# Recognition of a SnoaL-like domain by an antibody Fv

The surface covered by the antibody in this study was formed mainly by two helical stretches and their adjoining loops, with a few nonpolar side chains set among many charged ones. It belonged to a SnoaL-like domain-containing protein from Alphaproteobacteria. All structures and outcomes described here were computed, with no assay behind any of them.

Target sequence: MVRFLDAWARKSVEDIISMVTDDVVLESAFGPDSHGKRFVGKKAFAEGTVRFFDVLKDMSSKDRTYAIMGDKGFTEATRTYTDAAGKRVTVRVCDIFDFRDGKVSSKRAYIKQLTAE

Starting Fv sequences: VH: EVQLQESGPSLVKPSQTLSLTCSVTGDSLDFKLSSWIRKFPGNKLEYMGYILGDEIYFYHPSLKSRISITRDTSKNQYYLQLNSVTTEDTATYYCARRSLKYWGQGTSVTVSS VL: DIVLTQSPATLSVTPGDSVSLSCRASQSVNKMLHWYQQKSHESPRLLIKYTSESLSGIPSRFSGSGSGTDFTLSINSVETEDFGMYFCQQSQNRLYTFGGGTKLEIK

Modelled complex:
Amino acid sequence: MVRFLDAWARKSVEDIISMVTDDVVLESAFGPDSHGKRFVGKKAFAEGTVRFFDVLKDMSSKDRTYAIMGDKGFTEATRTYTDAAGKRVTVRVCDIFDFRDGKVSSKRAYIKQLTAE
Amino acid sequence: EVQLQESGPSLVKPSQTLSLTCSVTGDSLDFKLSSWIRKFPGNKLEYMGYILGDEIYFYHPSLKSRISITRDTSKNQYYLQLNSVTTEDTATYYCARRSLKYWGQGTSVTVSS
Amino acid sequence: DIVLTQSPATLSVTPGDSVSLSCRASQSVNKMLHWYQQKSHESPRLLIKYTSESLSGIPSRFSGSGSGTDFTLSINSVETEDFGMYFCQQSQNRLYTFGGGTKLEIK
Repeated sequence: MVRFLDAWARKSVEDIISMVTDDVVLESAFGPDSHGKRFVGKKAFAEGTVRFFDVLKDMSSKDRTYAIMGDKGFTEATRTYTDAAGKRVTVRVCDIFDFRDGKVSSKRAYIKQLTAE
Repeated sequence: EVQLQESGPSLVKPSQTLSLTCSVTGDSLDFKLSSWIRKFPGNKLEYMGYILGDEIYFYHPSLKSRISITRDTSKNQYYLQLNSVTTEDTATYYCARRSLKYWGQGTSVTVSS
Repeated sequence: DIVLTQSPATLSVTPGDSVSLSCRASQSVNKMLHWYQQKSHESPRLLIKYTSESLSGIPSRFSGSGSGTDFTLSINSVETEDFGMYFCQQSQNRLYTFGGGTKLEIK
């Protein structure tokens, strides 16, 4: 898990993909369904990961905490990025992981929604 | 051992298409970034783009209308195609992989009448 | 585009001198800044990745530091094989950009 989080922080799509199962599932924090947009398998996972870094420009994370319990893990962090309008955004995020055979078999992303009030 | 080798013409006429091949040994194309970079006279480096999969690629915005990066996994090769070249496309062209850790030797391309 | 400005453009030194090369970004690139060496008639060689992480086989006299917009490559006790061009490169976004380079030459 620690190496996987480091690969994400470095935006290394290659290293991220090397640490997932062939049947990996990525669920984005955004999308048309209750679980967000879902990407199944390494090819779709790669596509979703590349899209993630495109949307969250200049992304970085602070104050990361994490825990691993058996075949599950989770992490929380404060994320900052530049949105499409050029505005810096700061938001709390959470990811939940499933593991199988020492690799990530799913990543489910959650994000606090920012509202005007 | 990862090795990259560029091949293609050293001279191309204006308005023609530049086509280059990167032959990869010791590494698979699947799920690894395969990039093209060029170095202009005067030592200016420009990242041209990458391919990660057939539907997963990126092109420099200034080249988007004339560039294509493709691959053939059965030959372990990936390709650069640059259409409608001008003398300003004269450069040394490099293929590079693994987040620009591995580089080919480079191939010098002159665009001249 | 994220513009990387390297200074000085040329640095003339005697072997044994210690030097610092600067790279400044037009916006924050966090730690996503990498350093390359290119000698005459050779391909670029990655020296330092992610600001300060040396690649295997790189002499310990090379080190990197910085964060955000201001980055430094340091060479302690320059050796004759170190002369050549040095480039910084950012990977904060997928449109990678390179600095204009610093030429390290013998005085």

HC and LC denote the binder's heavy and light chains, each numbered sequentially rather than by an antibody convention. In the starting model, the HC lay over target E14, I17 and the helix running from K42 to V50, while the LC reached target R10, K11, D54 and D58. Each variant was built on the best design so far and compared with it.

## 1. HC L52F and LC Y50P

HC L52, in CDR-H2, grazed target V13, A46 and V50, and LC Y50, in CDR-L2, rested against target R10. Set against the starting design, the variant's predicted binding was judged far worse. No reliable model of the complex emerged. Phenylalanine may have crowded the helix, or proline may have distorted CDR-L2 while depriving R10 of an aromatic partner.

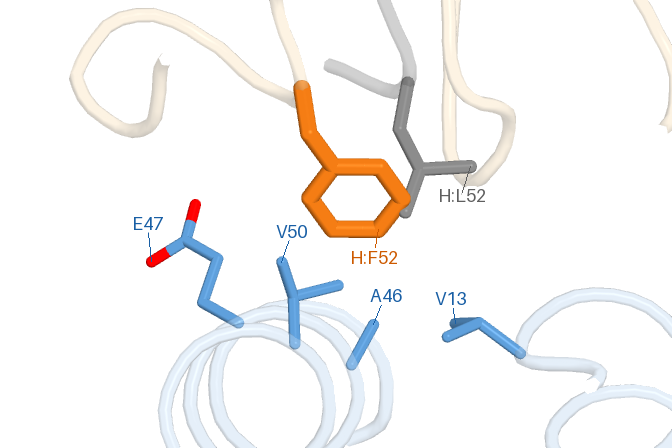
HC L52F near target V13, A46, E47 and V50, with the old side chain in gray, the new one in orange and target residues in blue. These views use one predicted model apiece and draw its polar contacts as dashes; the text follows the consensus of the predictions, so the two can differ.

## 2. HC I56Y

HC I56, in CDR-H2, lay against target A46, E47 and V50. Predicted binding after this edit deteriorated sharply, and the Fv could not be placed with confidence. A long aromatic side chain was probably too bulky for a position so close to the helix.

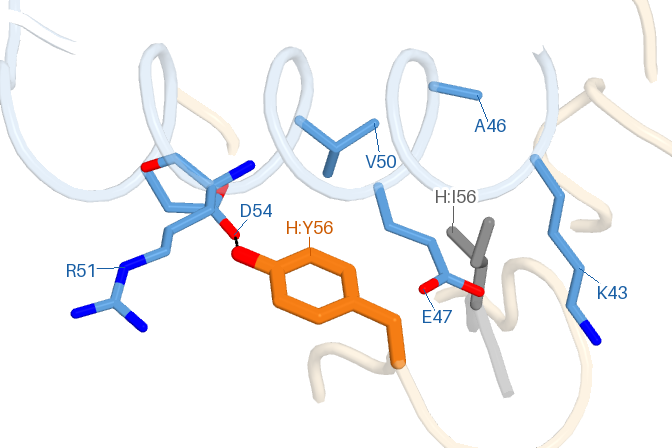
HC I56Y with target K43, A46, E47, V50, R51 and D54.

## 3. HC K32H

HC K32, in CDR-H1, leaned on target E14. With histidine in its place, binding was predicted to be much poorer, and the binding geometry became uncertain. Histidine is shorter, stiffer and mostly uncharged, so it may have lacked the reach or charge to complement the glutamate.

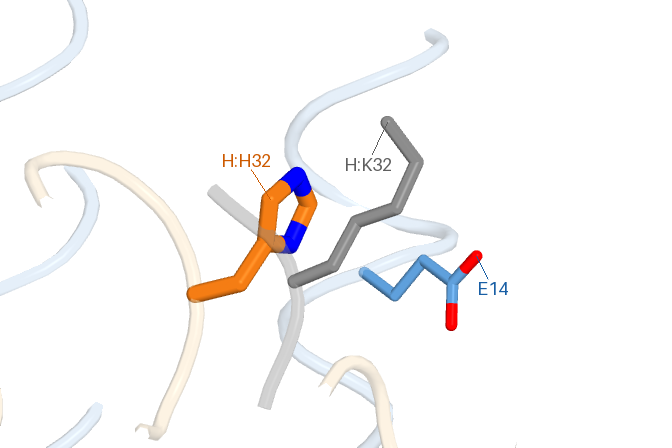
HC K32H beside target E14.

## 4. HC L33Y, I56Y and S99G with LC S28A

HC L33 touched target E14 and hydrogen-bonded to it through the backbone, while HC S99 only brushed it. HC I56 sat on the target helix around A46, and LC S28 had no lasting contact. The computed effect on affinity was strongly detrimental. No dependable complex was obtained, and since I56Y had done this alone, little could be learned about the other edits.

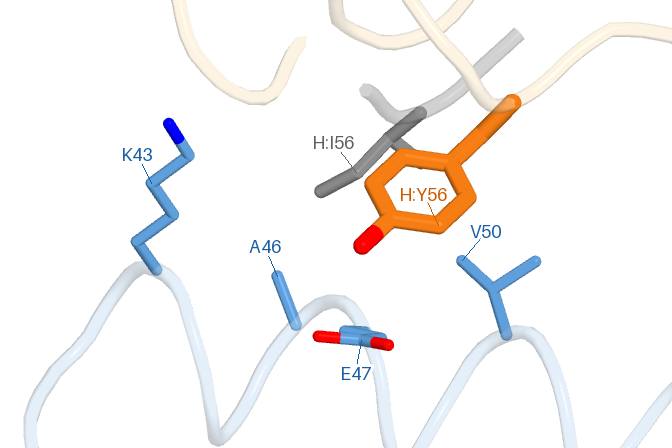
HC I56Y with target K43, A46, E47 and V50.

## 5. LC E53V and S91P

LC E53, in CDR-L2, formed a salt bridge with target R10, and LC S91, in CDR-L3, grazed target K11. For predicted binding, the pair was very harmful, leaving the Fv without a well-defined placement. Valine cannot form a salt bridge and proline restricts the backbone, so either could have been responsible.

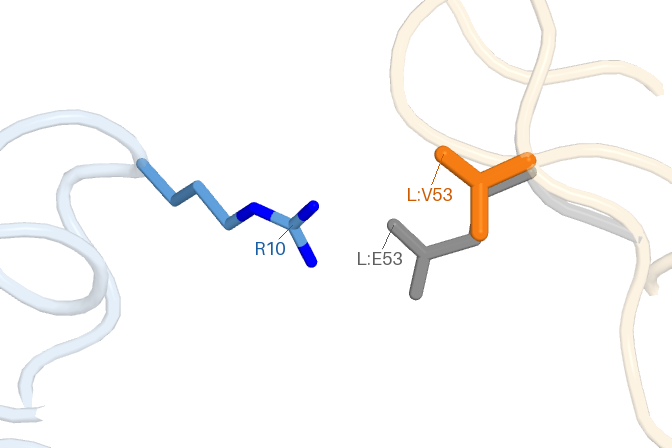
LC E53V near target R10, with the variant superimposed on the earlier design's pose.

## 6. LC N30Q

LC N30, in CDR-L1, only just reached target M59 and S60. The variant's predicted binding was judged better, and N30Q was carried forward. The glutamine hydrogen-bonded to the backbone of M59 and settled against S60, although HC I56 lost touch with target V50. One extra methylene apparently brought the same amide group within bonding distance.

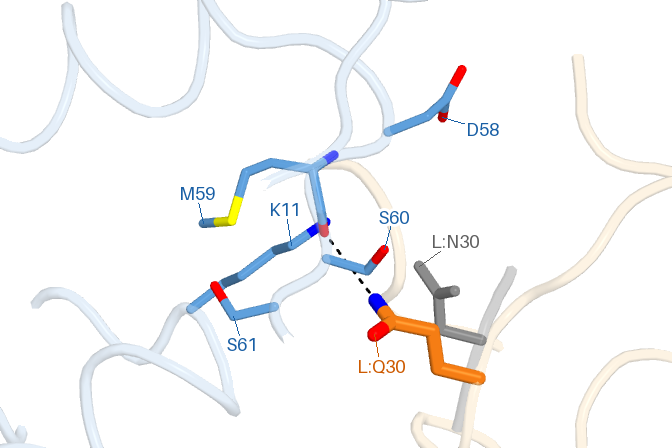
LC N30Q with target K11, D58, M59, S60 and S61.

## 7. HC I56N and LC M32Y

HC I56 now contacted target A46 and E47, and LC M32, in CDR-L1, lay along target R10 and K11. Predicted binding after these edits deteriorated severely, and no trustworthy arrangement of the complex was found. Asparagine may have been too polar for the helix face, or tyrosine too large for the space beside the basic pair.

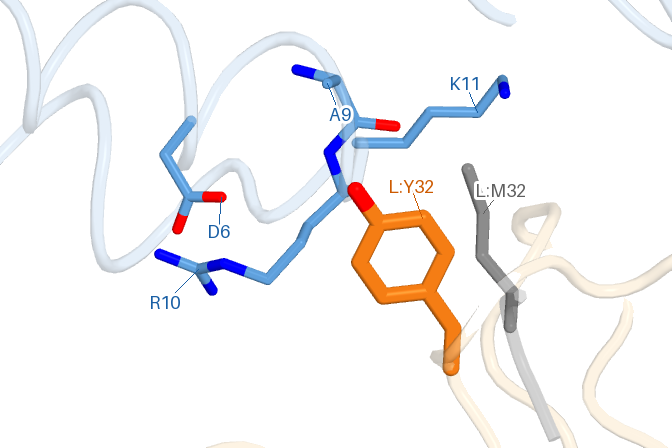
LC M32Y with target D6, A9, R10 and K11.

## 8. LC R94M

LC R94, in CDR-L3, pressed against target D54 and formed a salt bridge with it. With methionine there, binding was expected to be comparable, and the edit was set aside. M94 contacted target F53 instead, while HC S99 lost a backbone hydrogen bond to target E14. The new nonpolar contact seemed roughly to offset the losses.

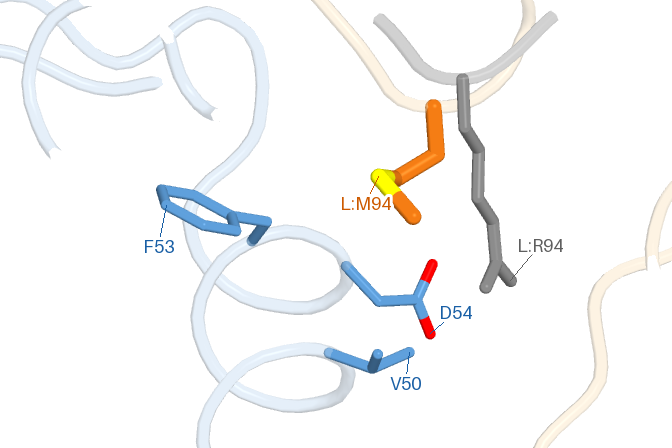
LC R94M with target V50, F53 and D54.

## 9. HC F58S

HC F58, in CDR-H2, had no persistent contact with the target. Little effect on affinity was predicted, and the edit was not kept. Serine made no steady contact either. Elsewhere, HC I56 regained target V50 and LC N93 bonded to target D58, but HC S99 lost its backbone bond to target E14. These shifts may have cancelled out.

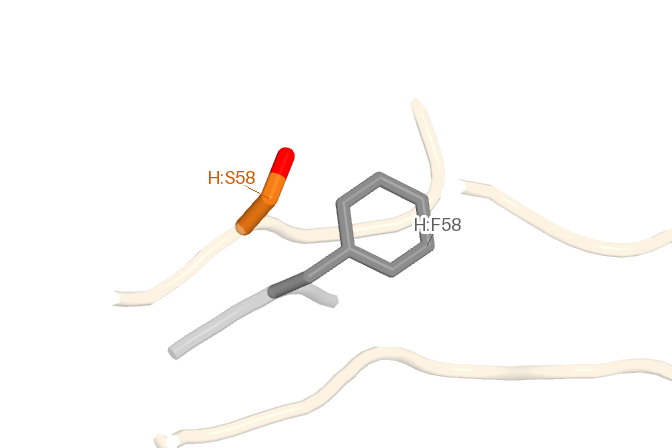
HC F58S, with no target residue close enough to be drawn.

## 10. LC M32L

LC M32 lay against target R10 and K11. For predicted binding, leucine was beneficial, and it joined Q30 in the best design so far. It kept both contacts, and HC I56 returned to target V50. Arginine and lysine have nonpolar stems, which the compact, less flexible leucine may have fitted more snugly.

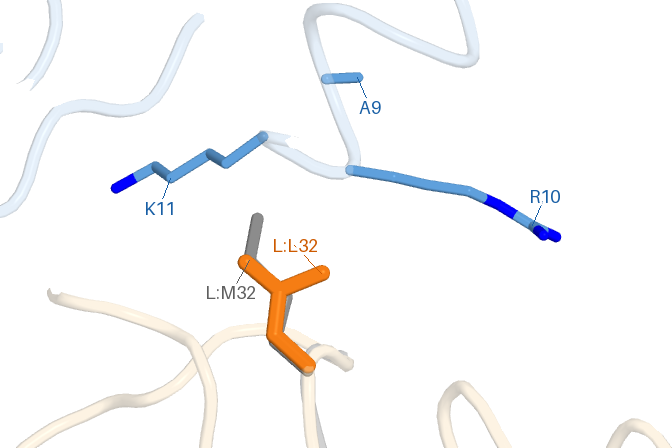
LC M32L with target A9, R10 and K11.

## 11. HC F31I and Y50W with LC Q27H and Y50Q

HC F31, in CDR-H1, spanned target I17, K42, K43 and A46, and HC Y50 skimmed target V50. LC Q27 hydrogen-bonded to target D58, and LC Y50 rested on target R10. The variant's predicted binding was judged far worse.

HC I31 retained only I17, and HC W50 still merely skimmed V50. LC H27 had no steady partner. LC Q50 stayed against R10, but the neighboring LC E53 salt bridge disappeared, as did a hydrogen bond from HC S99 to target E14. These losses presumably outweighed a few new contacts elsewhere, though no one edit could be blamed.

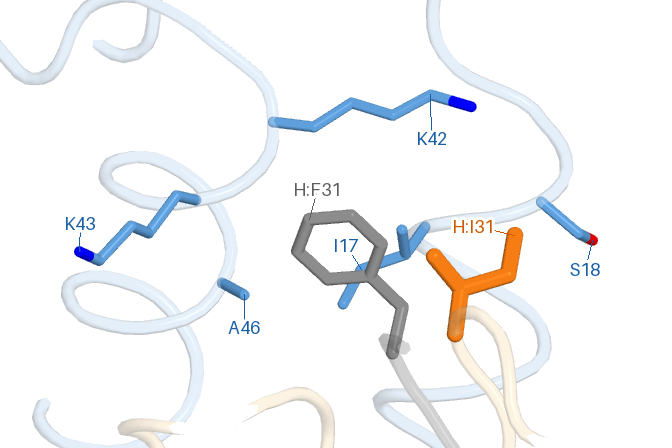
HC F31I with target I17, S18, K42, K43 and A46.

## 12. HC S99Y with LC L32R, S91A and N93G

HC S99, in CDR-H3, now hydrogen-bonded to target E14, and LC L32 lay against target R10 and K11. LC S91 and N93 lightly touched target K11 and D58, respectively. Predicted binding after these edits deteriorated greatly, with no credible model of the complex. Arginine beside two basic residues was one plausible cause, and tyrosine in place of a small serine was another.

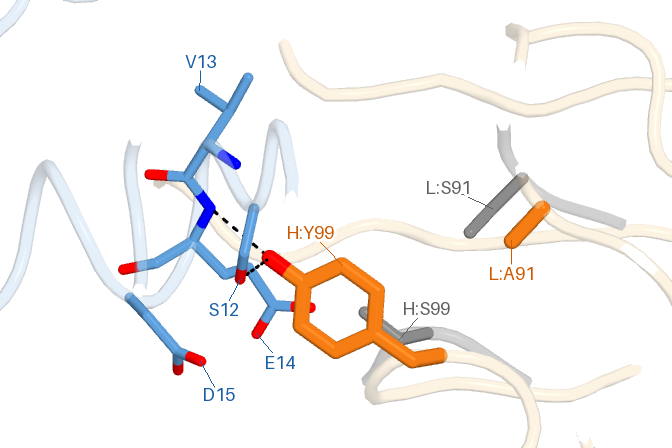
HC S99Y and LC S91A with target S12, V13, E14 and D15.

## 13. HC F58S and LC R94M

These two edits were next combined on the design carrying LC Q30 and L32. HC F58 still lacked a steady contact, and LC R94 was paired with target D54. With both made, binding was predicted to be better, and both were retained.

LC M94 lay against target F53 and D54, and HC S58 just reached D54. HC Y50 now hydrogen-bonded to D54 and, along with HC L33, contacted target V50. In exchange, L33 left target E14 and HC F31 left target A46. Removing both the ring and the arginine may have let Y50 approach the aspartate. Neither edit had helped alone, which suggested cooperation, although the earlier variants also lacked L32.

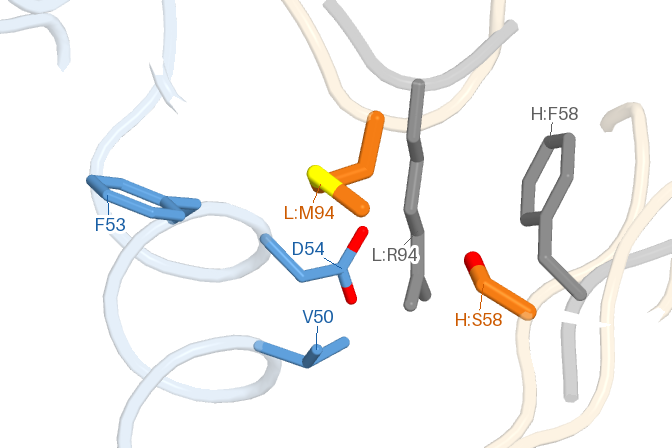
LC R94M and HC F58S with target V50, F53 and D54.

## 14. LC N93D

LC N93, in CDR-L3, now touched target K57 and hydrogen-bonded to both the side chain and backbone of target D58. The predicted effect on affinity was detrimental. Aspartate kept the K57 contact but neither bond, and HC Y50 lost its hold on target V50 and D54, despite some gains elsewhere. The likely reason was that a hydrogen-bond donor had been replaced by a negative charge facing another.

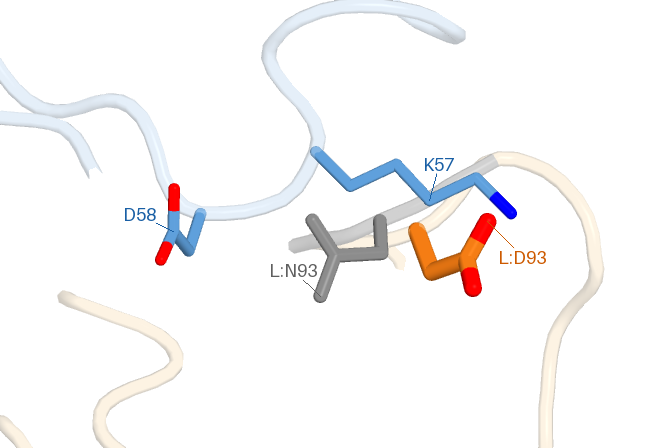
LC N93D with target K57 and D58.

## 15. HC I56L

HC I56 at this stage contacted target E47 and V50. For predicted binding, leucine was inconsequential, and isoleucine was kept. L56 preserved both contacts and added target R51. The position appeared to tolerate a different shape in an aliphatic side chain of the same size.

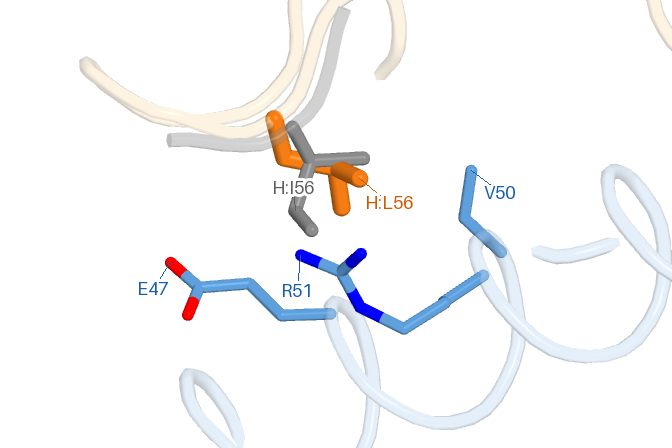
HC I56L with target E47, V50 and R51.

## 16. HC Y50R and G53R with LC Q30R and Y50I

HC Y50 engaged target V50 and D54, and HC G53 grazed target E47. LC Q30 bonded to the backbone of target M59, and LC Y50 lay on target R10. The variant's predicted binding was judged far worse.

HC R50 formed a salt bridge with D54 but lost V50, HC R53 brushed target K43, and LC I50 stayed on R10. LC R30 traded the M59 bond for one to the backbone of target A9, bringing its charge close to target K11. HC L33 shifted from V50 back to target E14, and HC L52 lost target A46 and E47. Repulsion and looser packing on the helix probably outweighed the new salt bridge.

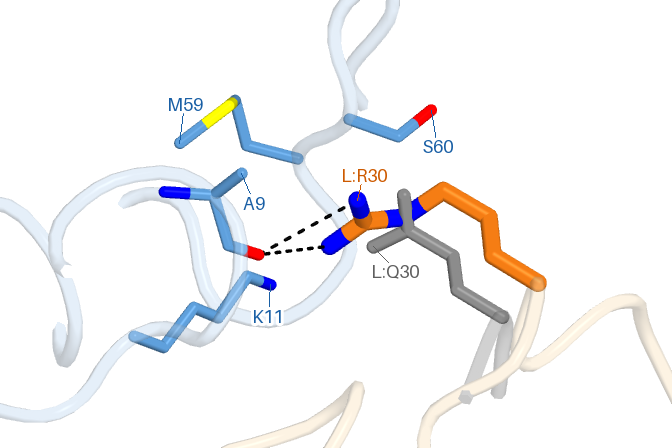
LC Q30R with target A9, K11, M59 and S60.

## 17. HC S28D, G53N and I56V with LC Q27N

HC S28 had no lasting contact, HC G53 grazed target E47, and HC I56 lay on E47 and target V50. LC Q27 hydrogen-bonded to target D58. Predicted binding after these edits improved, and all four were carried forward.

HC N53 lay against E47 and hydrogen-bonded to it, while HC V56 covered E47, V50 and target R51. The unedited HC E55 gained contact with E47 and a backbone hydrogen bond to R51, and HC R71 no longer sat close to the like charge of target K43. HC D28 remained without a partner, and LC N27 only grazed D58. A closer fit of CDR-H2 was the likeliest explanation, though the edits were not separated.

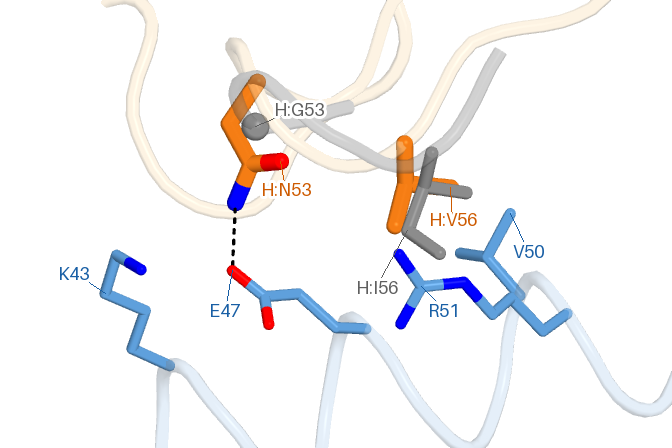
HC I56V and G53N with target K43, E47, V50 and R51.

## 18. HC K32R, L33M and L52P with LC E53S

HC K32 contacted target E14, HC L33 contacted target V50, and HC L52 covered target A46, E47 and V50. LC E53 held its salt bridge to target R10. With these edits, binding was predicted to be much poorer.

HC R32 hardly reached E14, HC P52 kept only V50, and HC M33 and LC S53 had no steady partners. The hydrogen bonds from HC Y50 to target D54 and from HC E55 to target R51 also vanished. With so many sites loosened, the damage may well have been shared.

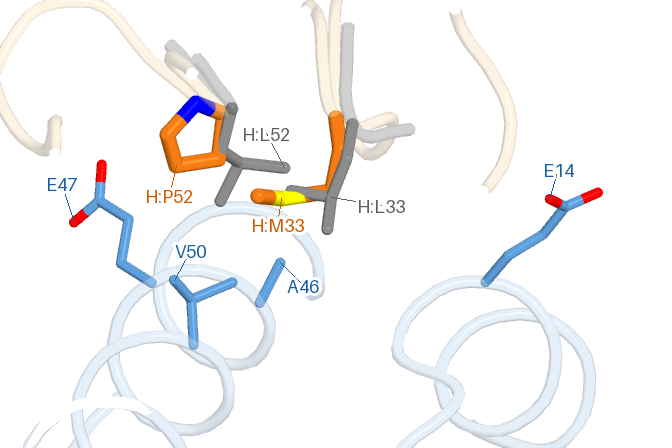
HC L52P and L33M with target E14, A46, E47 and V50.

## The resulting design

Variant 17 was the best overall, with a confidently modelled interface and far better predicted binding than the starting Fv. It carried HC S28D, G53N, I56V and F58S, and LC Q27N, N30Q, M32L and R94M.

Final sequences: VH: EVQLQESGPSLVKPSQTLSLTCSVTGDDLDFKLSSWIRKFPGNKLEYMGYILNDEVYSYHPSLKSRISITRDTSKNQYYLQLNSVTTEDTATYYCARRSLKYWGQGTSVTVSS VL: DIVLTQSPATLSVTPGDSVSLSCRASNSVQKLLHWYQQKSHESPRLLIKYTSESLSGIPSRFSGSGSGTDFTLSINSVETEDFGMYFCQQSQNMLYTFGGGTKLEIK

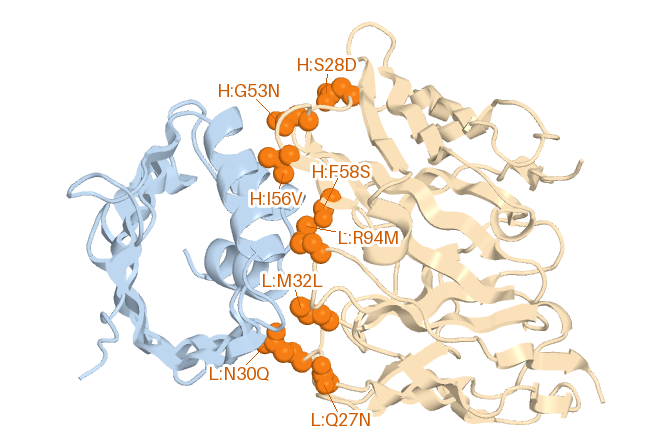
The final complex, with the target in pale blue, the binder in pale orange and side chains that differ from the start as orange spheres.

## What this target wants from a binder

On the target helix bearing A46, E47 and V50, the predictions favored aliphatic side chains of moderate size: leucine at HC 33 and 52, and valine, isoleucine or leucine at HC 56. HC F31 covered target I17, K42 and K43, and HC K32 complemented target E14. Methionine at LC 94 reached target F53, but helped only in a design that also had HC S58.

Neutral hydrogen-bonding groups suited much of the acidic surface. HC Y50 and S58 bonded to target D54 in the final model, HC N53 to target E47, and LC N93 to target D58. Glutamine at LC 30 had the length to reach the backbone of target M59. Around target R10 and K11, the favored set was LC L32 and Y50 for packing, LC E53 for a salt bridge and LC Q92 for hydrogen bonds.

The single edits argued against tyrosine at HC 56, histidine at HC 32 and a negative charge at LC 93. Less certainly, because they came in groups, the predictions also disfavored prolines in the contacting loops, arginines near target R10 and K11, and loss of the LC E53 carboxylate.